Side-chain replacements in a minibinder against PaaJ

On the phenylacetate-CoA oxygenase subunit PaaJ from Pseudomonadota, the binder covered a surface of proline-bearing loops, flanked by a partly charged helix and a group of strands. The binder itself was a two-helix protein of 70 residues. All structures and binding effects described here were computed, and none was measured in an experiment.

Target sequence: MVAVQVEEARSSRAKSRGAGNESEQRASTTLGTNEVVGRLWRVLQGVPDPEIPVLSVVDLGIVREVTPERVTITPTYTGCPATQVIERDIRDALDAAGYREVRIDTTLSPPWSTDWISEEGKAKLKAYGIAPPTPAGTRAVECPQCGSTDTEELSRFGSTPCKAQWRCRSCLEPFDLFKCH

Starting binder: DQEFIRYTLDKLEAYEREMLRKQEALLREAKARSGKEERAVRKAFRKENREFRKFAGRFQERVEKRRRRQ

Predicted structure:
């Protein structure tokens, strides 16, 4: 139900601007393409991030493009085992869903950006007690518990390599910060 | 694939060693300040260690599932 609704919404956004009456004879091919793409997005929505499993690779903005033949991803950082785990987890999910021929392409240009985390992803991070990354590095880290910006890094080693441990000086609660790059 | 498994496990073990070494240093500092600080920091590290074990365990499960398919 939800995946079908998302597929229709994406199809409307992608096609509503350019699809006049001439699309009736091509609609079955275009609709078939959109149906496959929608199914691929649904599969990808079920692939959790290995370090923050309450978020999917879609919530984090790791998935950049989906075609019937190809899924393009940009991991949150490079040169570590988490990148290879993400690729393997996506491969496993696509294969299990019957999409063995769909390629996975990884691109590093442009590099992953915190702007790509969905609003749902940011809300999930906060609800889980993880401060989201700060885009410019000039913004103070907010405590996810009380909202105070009077916070400090306790350790660069959080509960996973993509996280750092911080503490709120106002409410004294420790929390993880999701650090990008 | 055994190379991927070994490489990933080595990286997770190195990360755990550094995490625990930093925790020990921070506990010594907190203890020097007060027993209240020591208890608060120790509670935070127990939570962090549980979360790390969950993370490592999920990876190990994925590795075991892939091996069975091979």
């Amino acid at each position: 139900m939800v995946a079908v609704q998302v597929e229709e919404a994406r199809s409307s956004r992608a096609k509503s601007r350019g699809a006049g009456n001439e699309s009736e004879q091509r609609a079955s091919t275009t609709l078939g393409t959109n149906e496959v793409v929608g199914r691929l997005w649904r599969v990808l929505q079920g692939v959790p991030d290995p370090e923050i499993p309450v978020l999917s690779v879609v919530d984090l903005g790791i998935v950049r493009e989906v075609t019937p033949e190809r899924v393009t991803i940009t991991p949150t950082y490079t040169g570590c085992p988490a990148t290879q785990v993400i690729e393997r987890d996506i491969r496993d999910a696509l294969d299990a869903a019957g999409y063995r021929e769909v390629r996975i392409d990884t691109t590093l240009s442009p590099p992953w950006s915190t702007d790509w985390i969905s609003e749902e992803g940011k809300a999930k991070l906060k609800a889980y007690g993880i401060a989201p990354p700060t885009p410019a590095g000039t913004r103070a880290v907010e405590c996810p518990q009380c909202g105070s910006t009077d916070t400090e890094e306790l350790s660069r080693f959080g509960s996973t390599p993509c996280k750092a441990q911080w503490r709120c000086r106002s409410c004294l609660e420790p929390f993880d910060l999701f650090k990008c790059h | 694939d055994q190379e991927f498994i070994r490489y990933t496990l080595d990286k997770l073990e190195a990360y755990e060693r550094e995490m625990l070494r930093k925790q020990e240093a921070l506990l010594r500092e907190a203890k020097a300040r007060s027993g209240k600080e020591e208890r608060a920091v120790r509670k935070a590290f127990r939570k962090e260690n549980r979360e790390f074990r969950k993370f490592a365990g999920r990876f190990q499960e994925r590795v075991e599932k892939r091996r069975r398919r091979q």

In the binder's first helix, Phe4 lay against target Gln84 and Arg88, while Tyr15 hydrogen-bonded to the backbone of target Gly158 and Thr160. The second helix placed Phe55 among the target's loops and offered arginines to target Asp89 and Asp92. Each candidate was built on, and compared with, the best design so far, called the incumbent.

The first candidate, p.Lys47His, was predicted to improve binding. In the second helix, Lys47 had lacked a steady partner, whereas histidine rested on target Pro174, plausibly because a flat ring suits a proline surface. Binder Lys43 also reached that proline and formed a salt bridge with target Glu173. This candidate became the incumbent.

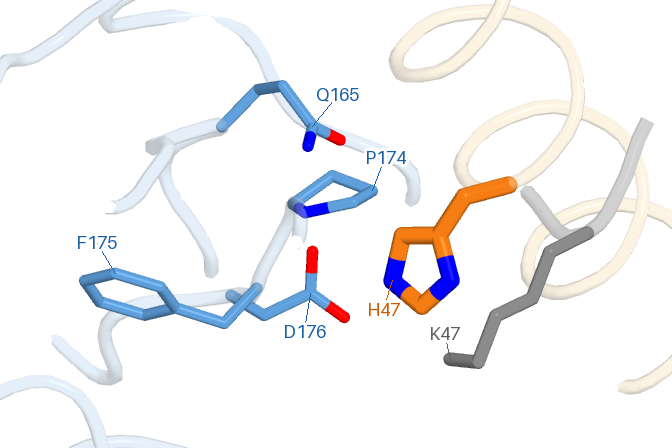
The p.Lys47His replacement beside target Gln165, Pro174, Phe175 and Asp176, with the old side chain gray, the new one orange and target residues blue. These views use one predicted model apiece and draw its polar contacts as dashes; the text goes by what most predictions agree on, which may be fewer bonds.

Together, p.Asp1Leu, p.Leu12Lys and p.Met19Ala came out far behind in the prediction. Binder Asp1 had only grazed target Arg88. In the first helix, Leu12 had held no lasting contact, and Met19 had brushed target Gly158 and Ser159. The candidate could not be placed reliably on the target, and these sparse contacts neither explained the loss nor singled out a replacement.

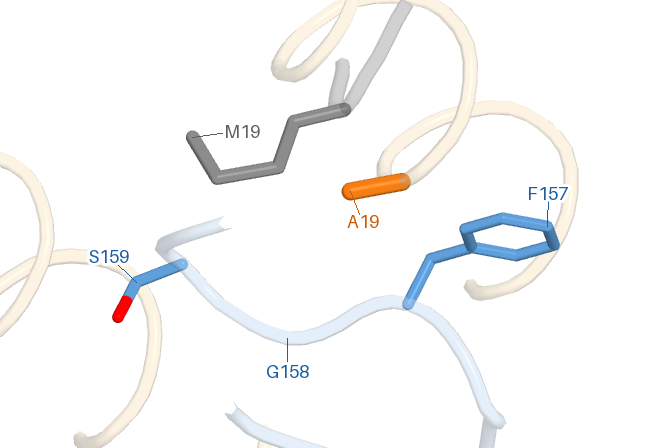
The p.Met19Ala replacement beside target Phe157, Gly158 and Ser159.

Combining p.Glu18Phe, p.Met19Phe and p.Glu48Phe was predicted to impair binding severely. The two first-helix positions had contributed little contact, but binder Glu48 had lain against target Gly158 and Ser159 and hydrogen-bonded to the latter's backbone. No dependable complex emerged. Losing that polar group or adding three bulky rings could have been responsible.

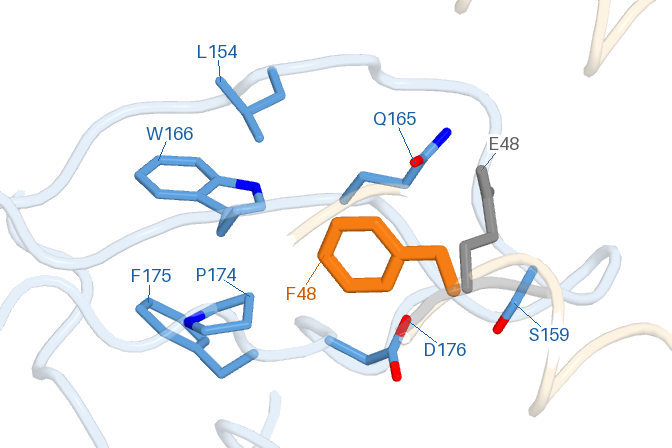
The p.Glu48Phe replacement among target residues including Ser159, Gln165 and Asp176.

With p.Phe4Val alone, the design fell far behind in the prediction. Binder Phe4 had spanned Gln84, Val85 and Arg88 on the target helix, and without it the binder's position became uncertain. Valine is hydrophobic too, but was probably too short to cover this patch, and its branched shape is less suited to a helix.

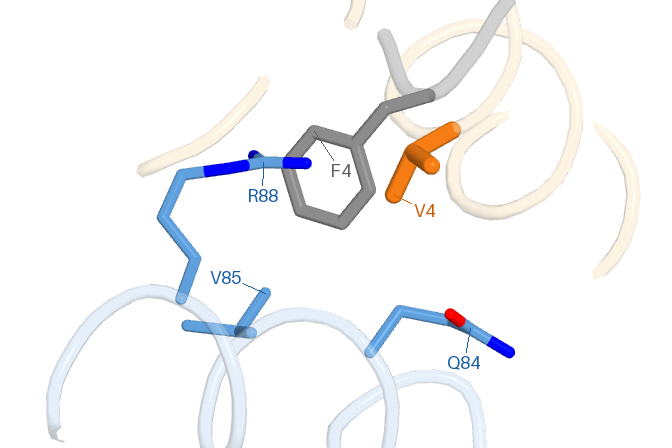
The p.Phe4Val replacement beside target Gln84, Val85 and Arg88.

The p.Ala44Leu candidate was predicted to impair binding greatly. Ala44, in the second helix, had sat against target Gln165, and the leucine version yielded no trustworthy arrangement. Where a methyl group already reaches the target, a larger side chain may simply have no room.

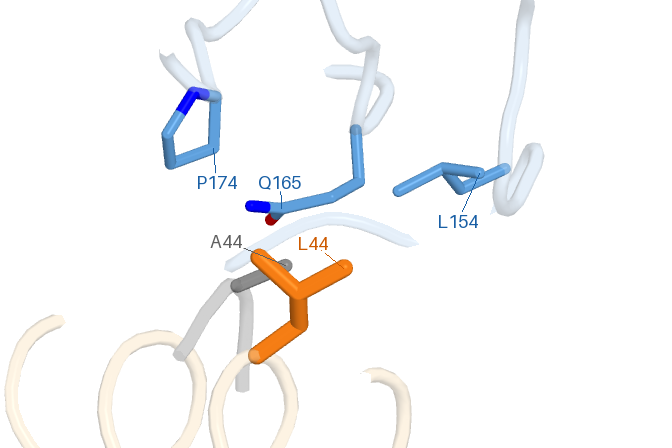
The p.Ala44Leu replacement near target Leu154, Gln165 and Pro174.

Next, p.Tyr15Arg came out behind in the prediction. Arginine still touched target Thr160 and Pro161, but lost the tyrosine's contact with Ser159 and its hydrogen bonds to the Gly158 and Thr160 backbone. This loop appeared to favor a hydroxyl held in place by a rigid ring over a flexible, charged chain.

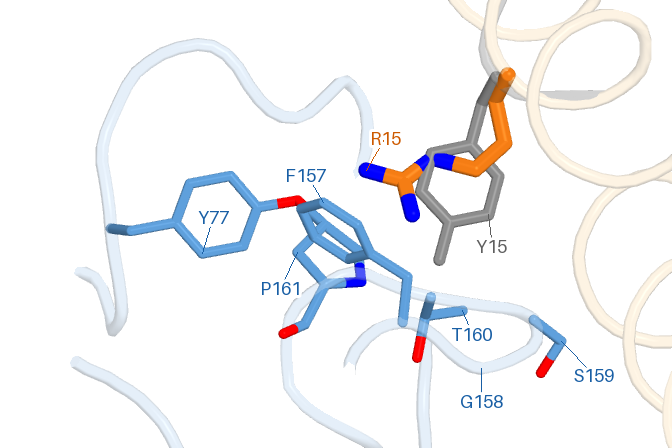
The p.Tyr15Arg replacement with target Tyr77 and Phe157 through Pro161.

A candidate carrying p.Tyr7Phe, p.Lys54His and p.Phe59His was predicted to impair binding sharply. Binder Tyr7 had leaned on target Gln84, binder Lys54 had just reached target Tyr128, and binder Phe59 had covered target Pro81 and Val85. The new complex was too uncertain to interpret. Removing a hydroxyl or putting polar histidine on a nonpolar patch might have mattered, but neither was tested alone.

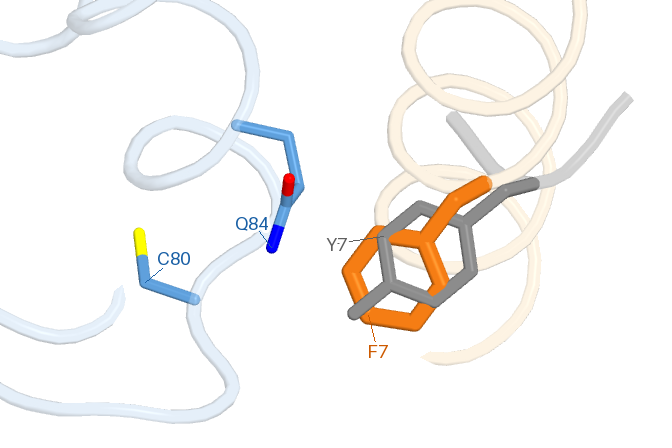
The p.Tyr7Phe replacement, overlaid on the earlier design's pose, beside target Cys80 and Gln84.

The prediction put p.Glu48Gln ahead. Glutamine stayed against target Gly158 and Ser159, while the backbone hydrogen bond moved from target Ser159 to Phe157. An amide can donate a hydrogen bond, which a carboxylate cannot, and this may have suited the loop in this setting. Gln48 joined His47 in the incumbent.

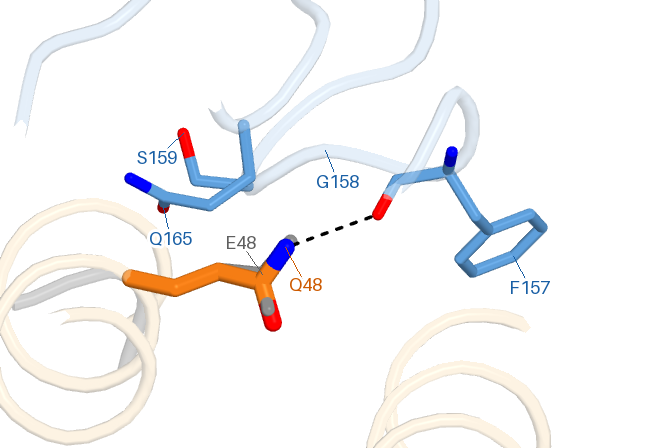
The p.Glu48Gln replacement beside target Phe157, Gly158, Ser159 and Gln165.

Against that incumbent, p.His47Thr came out far behind in the prediction. Threonine made no steady contact where histidine had met target Pro174, and binder Lys43 lost its hold on the proline too. New contacts elsewhere evidently did not compensate. Like the original lysine, threonine seemed unable to supply the broad face of a ring.

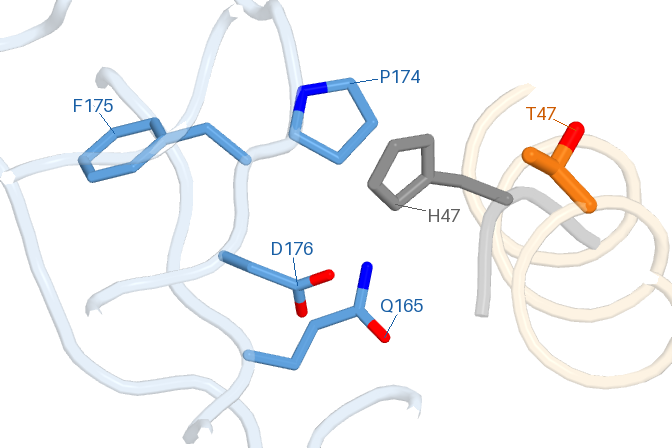
The p.His47Thr replacement near target Gln165, Pro174, Phe175 and Asp176.

Predicted binding was essentially unchanged by p.Arg69Thr. The replacement removed a salt bridge between the end of the second helix and target Asp92. Binder Arg66 also paired with that aspartate, which may have made the bridge dispensable. The incumbent kept Arg69.

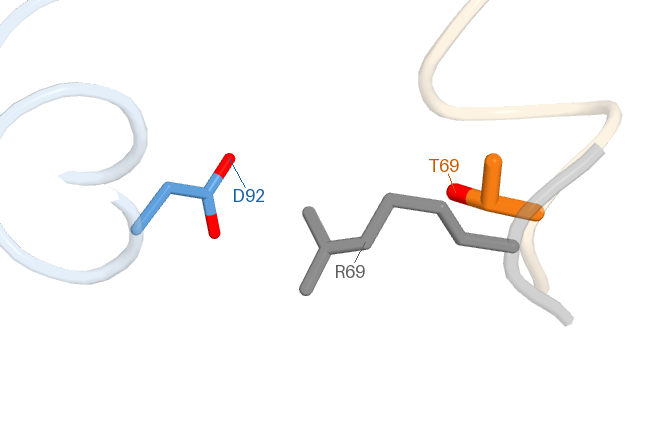
The p.Arg69Thr replacement beside target Asp92.

The combination of p.Phe4Asn, p.His47Tyr and p.Arg66Trp was predicted to impair binding. Asn4 retained contact with target Gln84 but not Arg88, while Tyr47 covered target Pro174 and Phe175. Trp66 exchanged a salt bridge to target Asp92 for packing against target Val85 and Arg88. Given the earlier valine result, losing binder Phe4 was a plausible cause, though the three effects could not be separated.

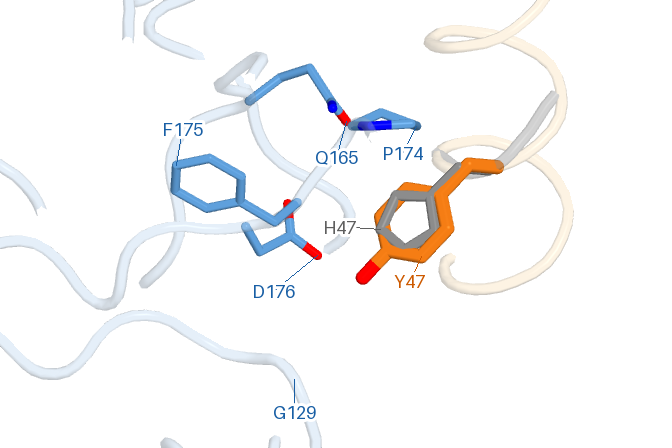
The p.His47Tyr replacement among target residues including Pro174 and Phe175.

The p.Phe59Leu candidate came out ahead in the prediction. From the second helix, leucine kept the contacts with target Pro81, Ala82 and Val85 and added Pro50. Binder Leu12 and Phe55 also reached target Pro81, suggesting that a smaller nonpolar side chain let its neighbors settle closer. Leu59 was carried forward.

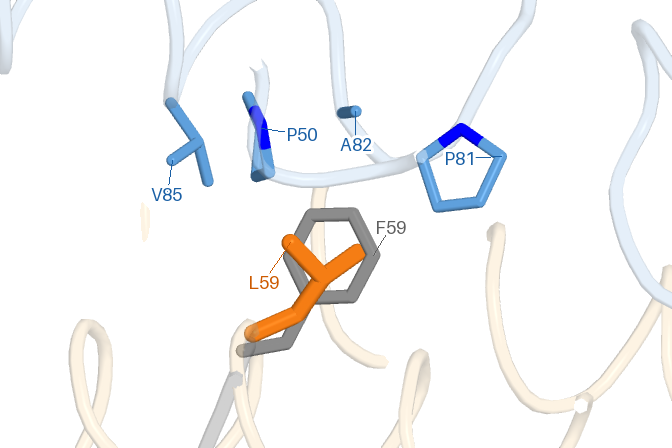
The p.Phe59Leu replacement with target Pro50, Pro81, Ala82 and Val85.

In the first helix, p.Lys11Phe was predicted to improve binding. Lysine had touched only target Pro81, whereas phenylalanine also met Cys80 and Pro161, a nonpolar cluster likely to prefer a ring to a charge. Binder Tyr7 gained a hydrogen bond to the target Cys80 backbone, although binder Leu12 and Phe55 gave up their recent contacts with target Pro81. Phe11 entered the incumbent.

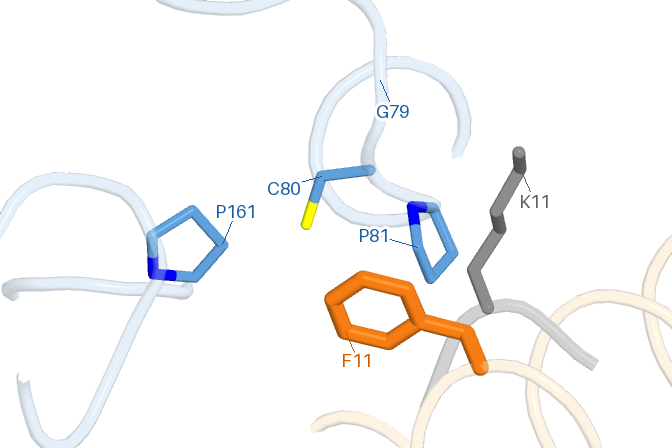
The p.Lys11Phe replacement beside target Gly79, Cys80, Pro81 and Pro161.

Introducing p.Met19Tyr left the design behind in the prediction. Both side chains lay against target Phe157, and nothing else was gained or lost, so the contacts did not explain the result. Met19 stayed.

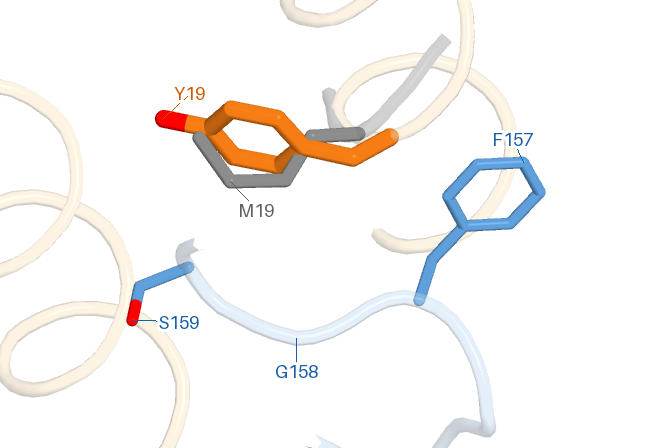
The p.Met19Tyr replacement near target Phe157, Gly158 and Ser159.

A candidate with p.Phe45Asn, p.Gln48Glu and p.Arg66Ala, all in the second helix, came out ahead in the prediction. Phe45 had lacked a stable partner, whereas asparagine hydrogen-bonded to target Gln165. Ala66 removed a positive charge from beside target Arg88, possibly easing repulsion. The restored Glu48 kept its packing but lost the bond to the target Phe157 backbone, which binder Lys22 now engaged. All three were carried forward, but their joint gain did not show that glutamate itself had become preferable to glutamine.

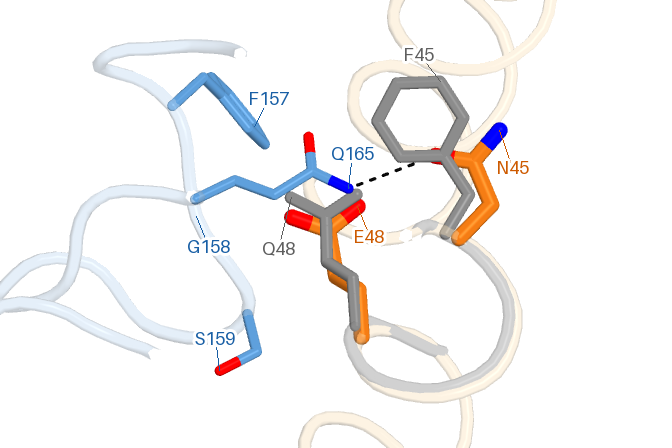
The p.Gln48Glu and p.Phe45Asn replacements with target Phe157, Gly158, Ser159 and Gln165.

That candidate was the best overall, with a confidently modelled interface and predicted binding far better than that of the starting design. It differed from the start by p.Lys11Phe, p.Phe45Asn, p.Lys47His, p.Phe59Leu and p.Arg66Ala.

Final binder: DQEFIRYTLDFLEAYEREMLRKQEALLREAKARSGKEERAVRKANRHENREFRKFAGRLQERVEKARRRQ

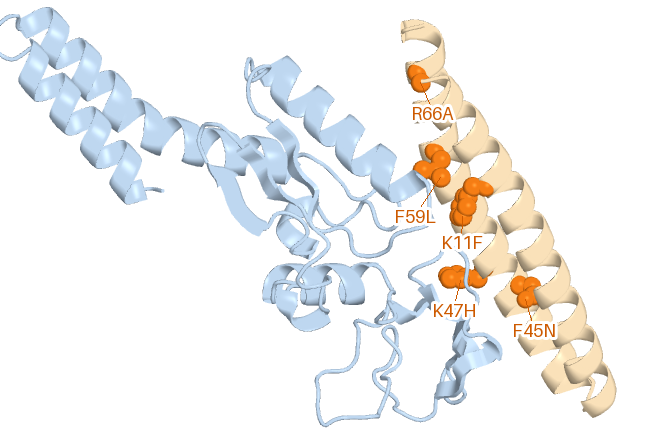
The whole final complex, with the target pale blue, the binder pale orange and side chains that differ from the start as orange spheres.

For this target, the predictions favored rings at four binder positions: Phe4 across the target helix, Phe11 on target Cys80, Pro81 and Pro161, Tyr15 bonded to the target's loop backbone, and His47 on target Pro174. They also favored nonpolar leucine at binder position 59, small alanine at 44 and a polar side chain at 48. Binder Asn45 and Ala66 were supported only as part of a group. The changes to avoid, by these predictions, were giving up the rings at positions 4, 15 or 47, adding bulk at 44, and exchanging methionine for tyrosine at 19.